Biochemist: The target is a STAS/SEC14 domain-containing protein from Paraglaciecola, and the binder is an antibody Fv.

Target: MIFTQHHRLDLTNKVVIVEAVGHVEHVDNMEIVLKKAINLAHVHNLKGILLDLSEVELSYDNVRLMDILLRMRDEDWLGLLRVARLLPKVDLGHTHALIADISQKFSLPIRNFESKSKAIAWLLYNYER

Starting design: VH: EVQLVQSGAEVKKPGESLKISCKGSGYDFTEYTIGWVRQMPGKGLEWMGDINPEYGYSYYSEKFKVQVTISADKSISTAYLQWSSLKASDTAMYYCARGLGPSSRIFDYWGQGTLVTVSS VL: DIVMTQTPLSLSVTPGQPASISCRSSQSLQFGVRRNLLHWYLQKPGQSPQLLIYEASKRAEGVPDRFSGSGSGTDFTLKISRVEAEDVGVYYCMQSFVFERTFGQGTKVEIK

The predicted pose of the binder on its target:
């Protein structure tokens, strides 16, 4: 299984964009990708992260998901960042729904989207006028 | 004073089951993870897995996830490492170690080790 | 897996002289501006491992100040400013950057 990824900066929208392709069987690969995106967002003072997972297949277990999300909350990885997860349009897996459920329970600003434009709109939403 | 005290050395035959223990004292057992580390004779250290005693979730290294069971009984502040069927290749020293905080995976205190010898 | 490579694998040191151990990771362990998820352990002969340095440069409680850690990203160093007889043993680096934690092969330090 070949997993590839590319990080780029969208300075217009002030987000880090992660474009990933392939099958992820080890949570470590996604943790590495996410940590790099978080580092880039902080270094460049960006507002959010768009994880484009539309070409990605996940197959790692719930216990490993719990571990990474617990550490993310307890160690405050995100600070003020938001993470939008752009999903495949077909056959949303149980893993993606579970990540959303746990993220909500942990008050993590992580949301699933099927539309890139809605994902970016959410990342840019500002309560101040 | 934080201490991790492990059960004594074991001499076993292939195919036998085994459960070794790690009792924590001097701290709130549920606030820290307990990890297990294997050291084969003359070799380095290998992380096997952790348990979060508060939630009861066990986390396994890919190498060990089908070979052992990690559990805990928080009412007696004890973590366990368990084999259903030992192999000669399981001969090793096994350490338990406490994480540096509730989600930390940095081991700050270690048990004295339990030597497991499996010979036919 | 993140591969941790230690050099040298063995080191003989005259008492009172400095020692330096290198640990290199197959990818960056830096997370955040100031944190590197790389840790050092010492296993003295016949003993269990003990934490010396965590997060690359922070000394664990009770560790003498002759031990220091430095480095970031992929390259890390443990230094002993003046080696003493009690410092004999095997030194391991470990990464906690990802779920699958891995140790270096170890560096055996001996007195000569």
């Amino acid at each position: 299984m070949i997993f590839t990824q590319h990080h780029r900066l969208d300075l217009t929208n002030k987000v880090v964009i992660v474009e990933a392709v392939g099958h992820v069987e080890h949570v470590d690969n996604m943790e590495i990708v996410l940590k790099k995106a978080i580092n880039l967002a902080h270094v460049h003072n960006l507002k959010g992260i768009l994880l484009d997972l539309s070409e990605v297949e996940l197959s790692y277990d719930n216990v490993r998901l719990m571990d990474i999300l617990l550490r993310m909350r307890d160690e405050d990885w995100l600070g003020l960042l938001r993470v939008a997860r752009l999903l495949p349009k077909v056959d949303l897996g149980h893993t993606h729904a579970l990540i959303a459920d746990i993220s909500q329970k942990f008050s993590l600003p992580i949301r699933n989207f099927e539309s890139k434009s809605k994902a970016i709109a959410w990342l840019l939403y500002n309560y101040e006028r | 004073e934080v201490q991790l005290v492990q059960s004594g050395a074991e001499v076993k035959k292939p195919g036998e089951s085994l459960k070794i223990s790690c009792k924590g004292s001097g701290y709130d057992f549920t606030e820290y993870t307990i990890g297990w580390v294997r050291q084969m004779p003359g070799k380095g250290l290998e992380w096997m897995g952790d348990i979060n005693p508060e939630y009861g979730y066990s986390y396994y290294s890919e190498k060990f996830k089908v070979q052992v069971t990690i559990s805990a009984d928080k009412s007696i502040s004890t973590a366990y490492l368990q084999w259903s069927s030992l192999k000669a290749s399981d001969t090793a020293m096994y350490y338990c170690a406490r994480g540096l905080g509730p989600s930390s995976r940095i081991f700050d205190y270690w048990g004295q080790g339990t030597l497991v010898t499996v010979s036919s | 897996d993140i591969v941790m490579t230690q050099t040298p694998l063995s080191l003989s040191v005259t008492p009172g002289q400095p020692a330096s151990i290198s640990c290199r990771s197959s990818q960056s362990l830096q997370f955040g501006v100031r944190r590197n998820l790389l840790h050092w352990y010492l296993q003295k002969p016949g003993q269990s491992p003990q934490l010396l340095i965590y997060e690359a440069s922070k000394r664990a409680e009770g560790v003498p100040d002759r031990f220091s850690g430095s480095g970031s990203g992929t390259d890390f160093t443990l230094k002993i400013s003046r080696v003493e007889a009690e410092d004999v043993g095997v030194y391991y680096c470990m990464q906690s950057f990802v779920f699958e934690r891995t140790f270096g092969q170890g560096t055996k330090v001996e007195i000569k």

How does this design sit?

Structural biologist: Every structure and binding effect here is predicted, and none is measured. HC and LC mark the antibody's heavy and light chains, each numbered sequentially; residues without a prefix belong to the target.

The site is mostly helical. LC F31 lies against K35, I38 and W77, while LC residues 97 to 100 make backbone hydrogen bonds to D28, E31 and K35. HC Y57 and HC Y59 cover V63, M66 and D67, and CDR-H3 reaches D67, R71 and D74. Each round is compared with the best design so far, the reference.

Biochemist: What happens in round 1, with HC Y59T, LC R35A and LC F99Y?

Structural biologist: Predicted binding is improved, and this becomes the reference. HC T59 keeps D67 but gives up V63, while LC Y99 retains the phenylalanine's contacts. LC A35 loses only a glancing touch on E75. Elsewhere, HC Y55 gains packing against L70. No single swap can take the credit.

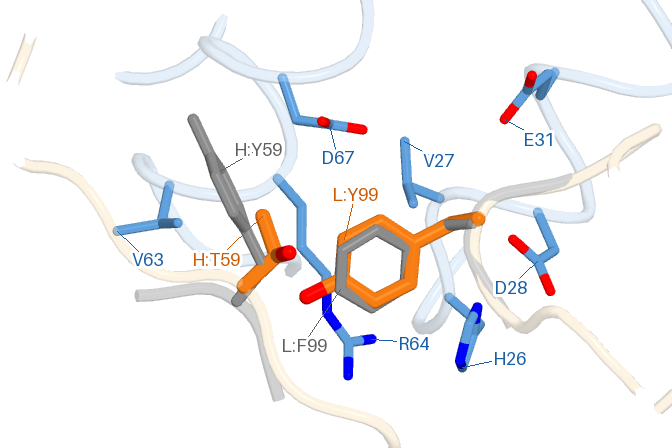
LC F99Y and HC Y59T near D28, E31, R64 and D67, with old side chains gray, new ones orange and target residues blue. Only one of the repeated predictions is pictured each time, with dashes for its possible hydrogen bonds; some don't hold up in repeat predictions, and the text doesn't count them.

Biochemist: Round 2 combines HC R105E, LC F31Y and LC Y99S.

Structural biologist: It is far inferior by the score, with no reliable placement on the target. HC R105 forms a salt bridge with D67 in the reference, so glutamate may be repelled there, but either light-chain swap could also contribute.

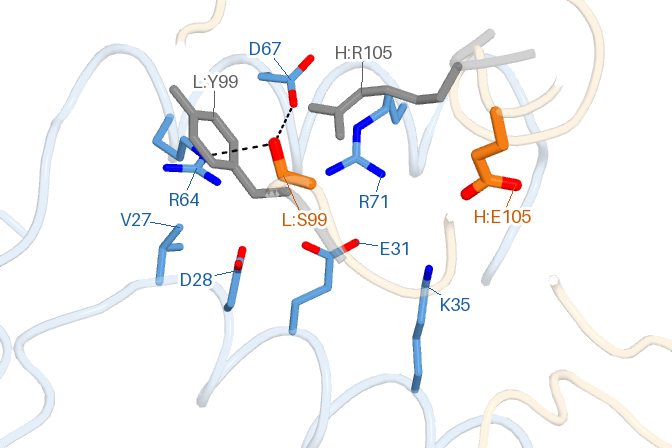
LC Y99S and HC R105E with D28, E31, R64, D67 and R71.

Biochemist: And LC F31V alone, in round 3?

Structural biologist: That is predicted to weaken binding greatly. Valine still meets K35 and W77 but loses I38, and LC Q27 and LC F97 both come away from I32. The larger ring probably fills a space that valine cannot span.

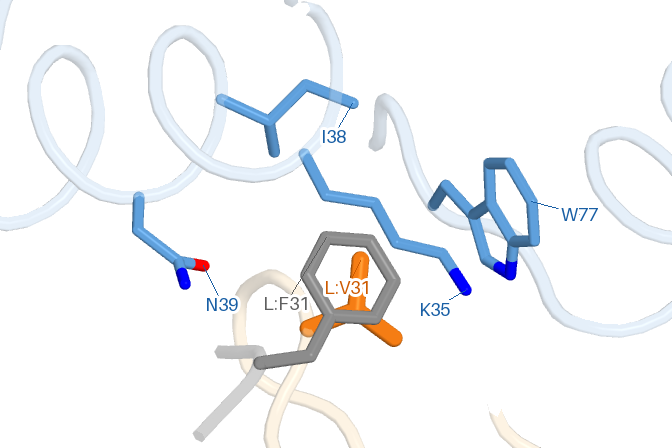
LC F31V beside K35, I38, N39 and W77.

Biochemist: What does LC Y99K do in round 4?

Structural biologist: Predicted binding is sharply reduced, and no dependable pose emerges. The tyrosine rests against V27, R64 and D67 while its backbone bonds to D28 and E31. Despite those acids, a positive charge may be hard to accommodate beside R64.

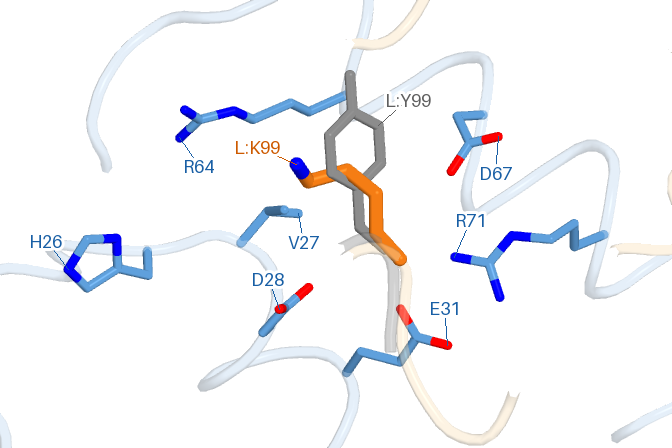
LC Y99K among V27, D28, E31, R64 and D67.

Biochemist: Round 5 is HC S58G.

Structural biologist: Predicted binding is essentially unchanged, so the reference stays. Either residue only grazes V63, suggesting that this side chain contributes little.

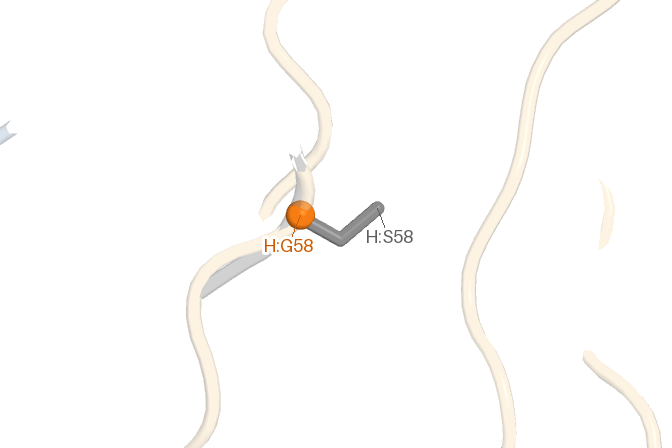
HC S58G, with no target residue close enough to draw.

Biochemist: How about HC P102A in round 6?

Structural biologist: It is about level by the score and is not kept. Alanine, like proline, hardly reaches D74. HC Y57 gains contact with V63 and a hydrogen bond to D67, while LC Y99 trades D67 packing for a hydrogen bond to R64, with no clear net benefit.

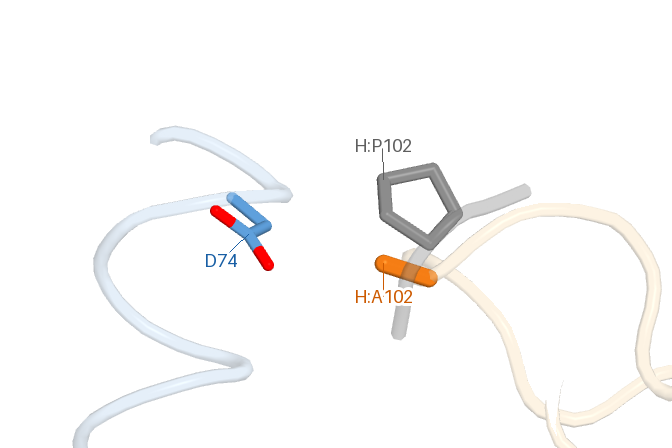
HC P102A near D74.

Biochemist: Round 7 brings HC Y55I, LC V98P and LC E100T.

Structural biologist: This variant is predicted to bind far more weakly, and its pose is uncertain. In the reference, HC Y55 touches L70 and F106, LC V98 touches D28 and I32, and the LC E100 backbone bonds to D28. Proline might distort that loop, though its effect is not isolated.

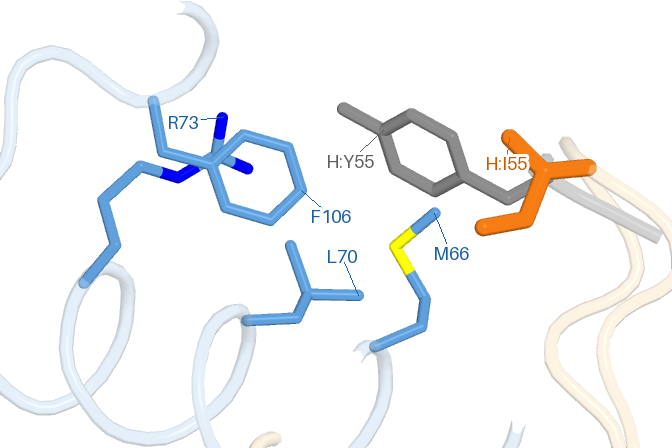
HC Y55I laid onto the earlier design's pose, near M66, L70, R73 and F106.

Biochemist: What about LC F97V in round 8?

Structural biologist: It is far inferior by the score and cannot be placed with confidence. The phenylalanine lies across I32 and K35, with its backbone bonded to K35. A short, branched side chain probably cannot provide the same support.

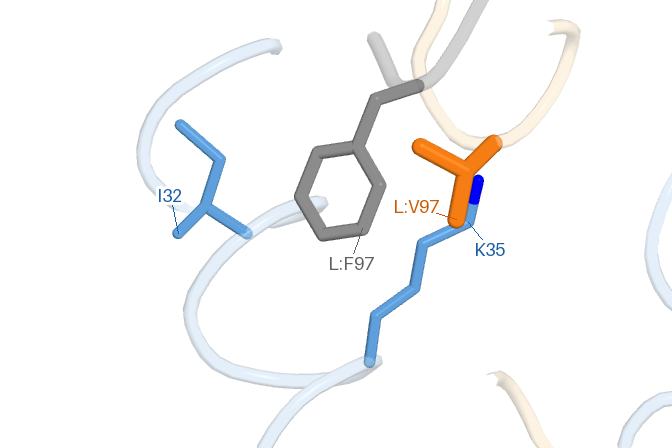
LC F97V beside I32 and K35.

Biochemist: Round 9 is HC P102R.

Structural biologist: It is predicted to strengthen binding and joins the reference. Arginine only brushes D74. HC Y60 gains a backbone hydrogen bond to R64, while HC S103 loses its bond to D74. HC Y57 makes the same gains as in round 6, so those alone do not explain the result. Longer-range attraction to D74 and E75 is one possibility.

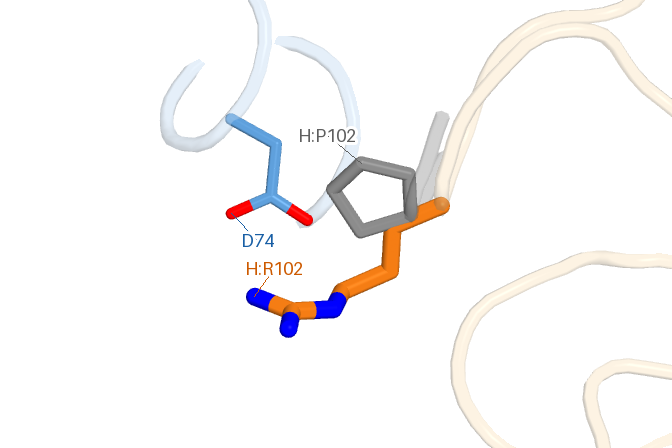
HC P102R near D74.

Biochemist: How do HC Y57H, HC S103K and HC S104F fare in round 10?

Structural biologist: Predicted binding is reduced. HC Y57 spans V63, M66, D67 and L70 and hydrogen-bonds to D67, whereas histidine keeps only M66. HC K103 loses the serine's contacts with D74 and E75, and HC F104 stays at the margin. Either loss could matter.

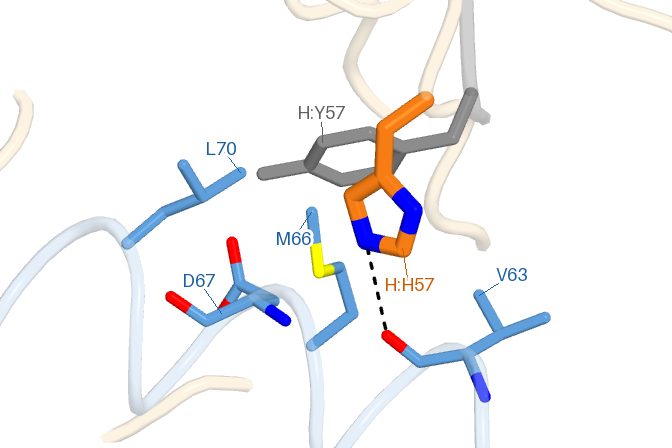
HC Y57H with V63, M66, D67 and L70.

Biochemist: And round 11, with HC Y57Q, HC R102H and HC S103M?

Structural biologist: The combination is inferior by the score. HC Q57 touches M66 and bonds to the V63 backbone but covers less of the helix. HC H102 gains a hydrogen bond to D74, while HC M103 merely skims E75. The new bonds apparently do not repay what is lost.

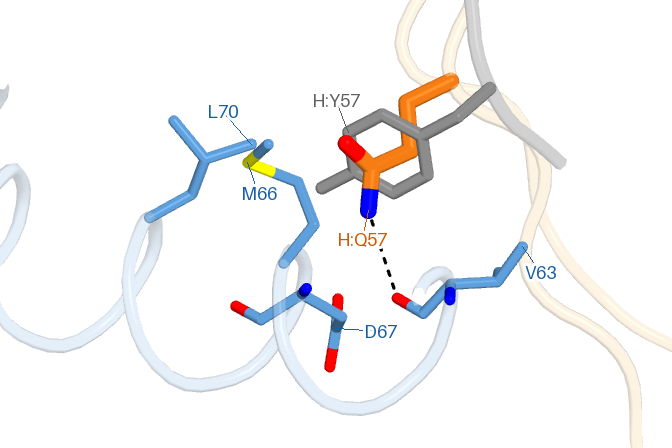
HC Y57Q with V63, M66, D67 and L70.

Biochemist: Round 12 has HC T33N, LC G32L and LC Y99T.

Structural biologist: This design is predicted to bind more tightly, and all three swaps carry forward. LC L32 keeps the backbone bond to N39 and adds hydrophobic contact with W77. LC T99 hydrogen-bonds to D28 and still touches R64, so a ring is not essential there. LC E100 gains a salt bridge with R64, though it also sits near the like-charged D28. HC N33 makes no lasting contact. The swaps' shares cannot be separated.

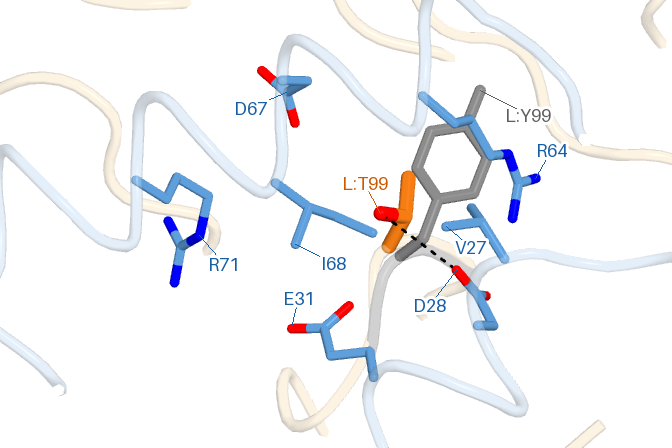
LC Y99T among V27, D28, E31, R64 and D67.

Biochemist: Round 13 puts a tyrosine back, with HC T59Y.

Structural biologist: Predicted binding is about the same, so threonine stays. Both residues meet R64 and D67, and tyrosine adds V63 and a hydrogen bond to D67. Extra contacts need not mean tighter predicted binding.

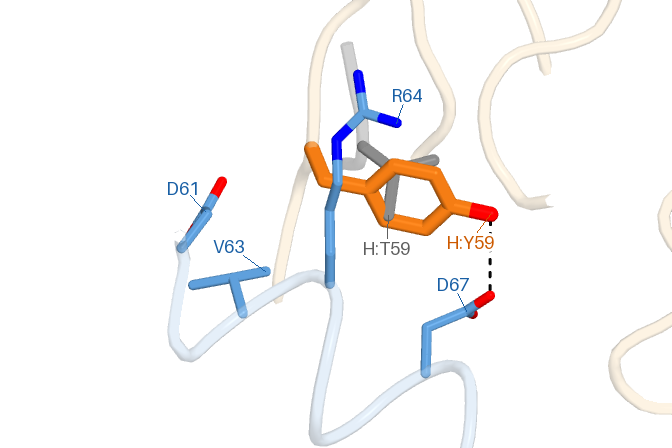
HC T59Y near D61, V63, R64 and D67.

Biochemist: What of HC S103R, LC F31L and LC L32Y in round 14?

Structural biologist: Together they are predicted to weaken binding. HC R103 adds a salt bridge with D74, but LC L31 loses I38 and W77, and LC Y32 meets H42 instead of W77. Uncovering that hydrophobic patch plausibly outweighs the new charge pair.

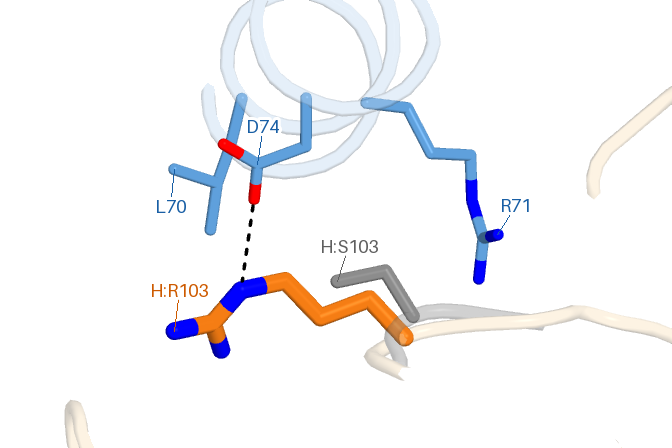
HC S103R beside L70, R71 and D74.

Biochemist: Round 15 combines HC T59S, HC S103T and HC S104R.

Structural biologist: It is inferior by the score. HC S59 no longer rests against R64 and D67, HC T103 exchanges a backbone bond to R71 for contact with E75, and HC R104 finds no stable partner. HC R105 also loses a salt bridge with E31. The cost may be spread across these losses.

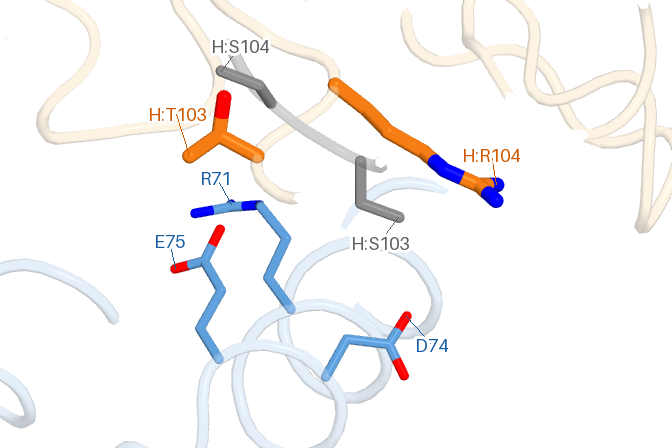
HC S103T and HC S104R near R71, D74 and E75.

Biochemist: And HC E54K, HC Y57L and LC V98T in round 16?

Structural biologist: Predicted binding is greatly reduced. HC L57 loses L70 and the hydrogen bond to D67, and HC S103 loses its backbone bond to R71. LC T98 keeps the valine's contacts but brings a polar group toward I32, which may be unfavorable. HC position 54 has no steady contact either way. The contacts do not fully explain so large a drop.

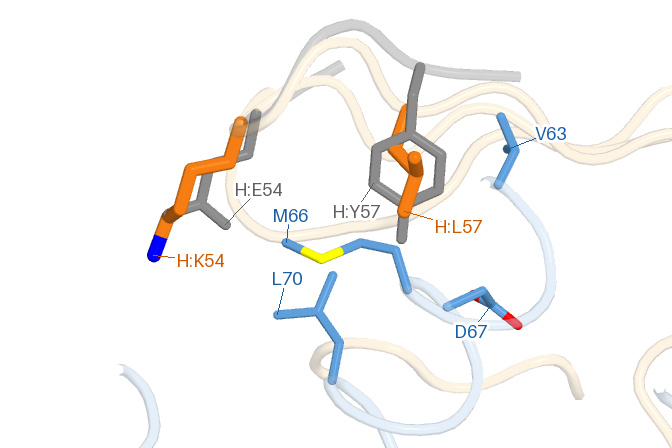
HC Y57L and HC E54K with V63, M66, D67 and L70.

Biochemist: Which design is best overall?

Structural biologist: The round 12 design, which is far superior to the start by the score. It carries HC T33N, HC Y59T, HC P102R, LC G32L, LC R35A and LC F99T.

Final design: VH: EVQLVQSGAEVKKPGESLKISCKGSGYDFTEYNIGWVRQMPGKGLEWMGDINPEYGYSTYSEKFKVQVTISADKSISTAYLQWSSLKASDTAMYYCARGLGRSSRIFDYWGQGTLVTVSS VL: DIVMTQTPLSLSVTPGQPASISCRSSQSLQFLVRANLLHWYLQKPGQSPQLLIYEASKRAEGVPDRFSGSGSGTDFTLKISRVEAEDVGVYYCMQSFVTERTFGQGTKVEIK

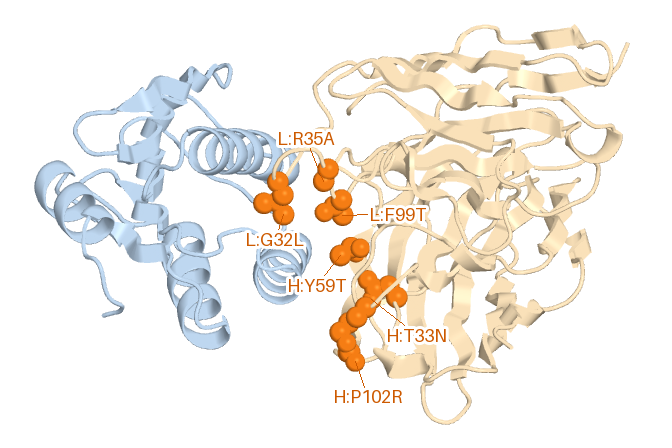
The whole final complex, with the target pale blue, the binder pale orange and side chains that differ from the start as orange spheres.

Biochemist: So what does this target want from a binder?

Structural biologist: The predictions favor aromatic rings against its helices. Single swaps support LC F31 against K35, I38 and W77, and LC F97 against I32 and K35. They also support arginine at HC 102, near the acidic D74. Combined swaps point less firmly to HC Y57 across V63 to L70, leucine at LC 32 beside W77, and a small serine at HC 103. CDR-L3 fares best with its backbone bonds to D28 and K35 in place and an uncharged residue, such as threonine or tyrosine, at LC 99. HC 59 accepts threonine or tyrosine.

The predictions argue against shrinking either light-chain phenylalanine to valine or placing lysine at LC 99. More tentatively, they disfavor replacing HC Y57 or LC V98, or reversing the charge of HC R105.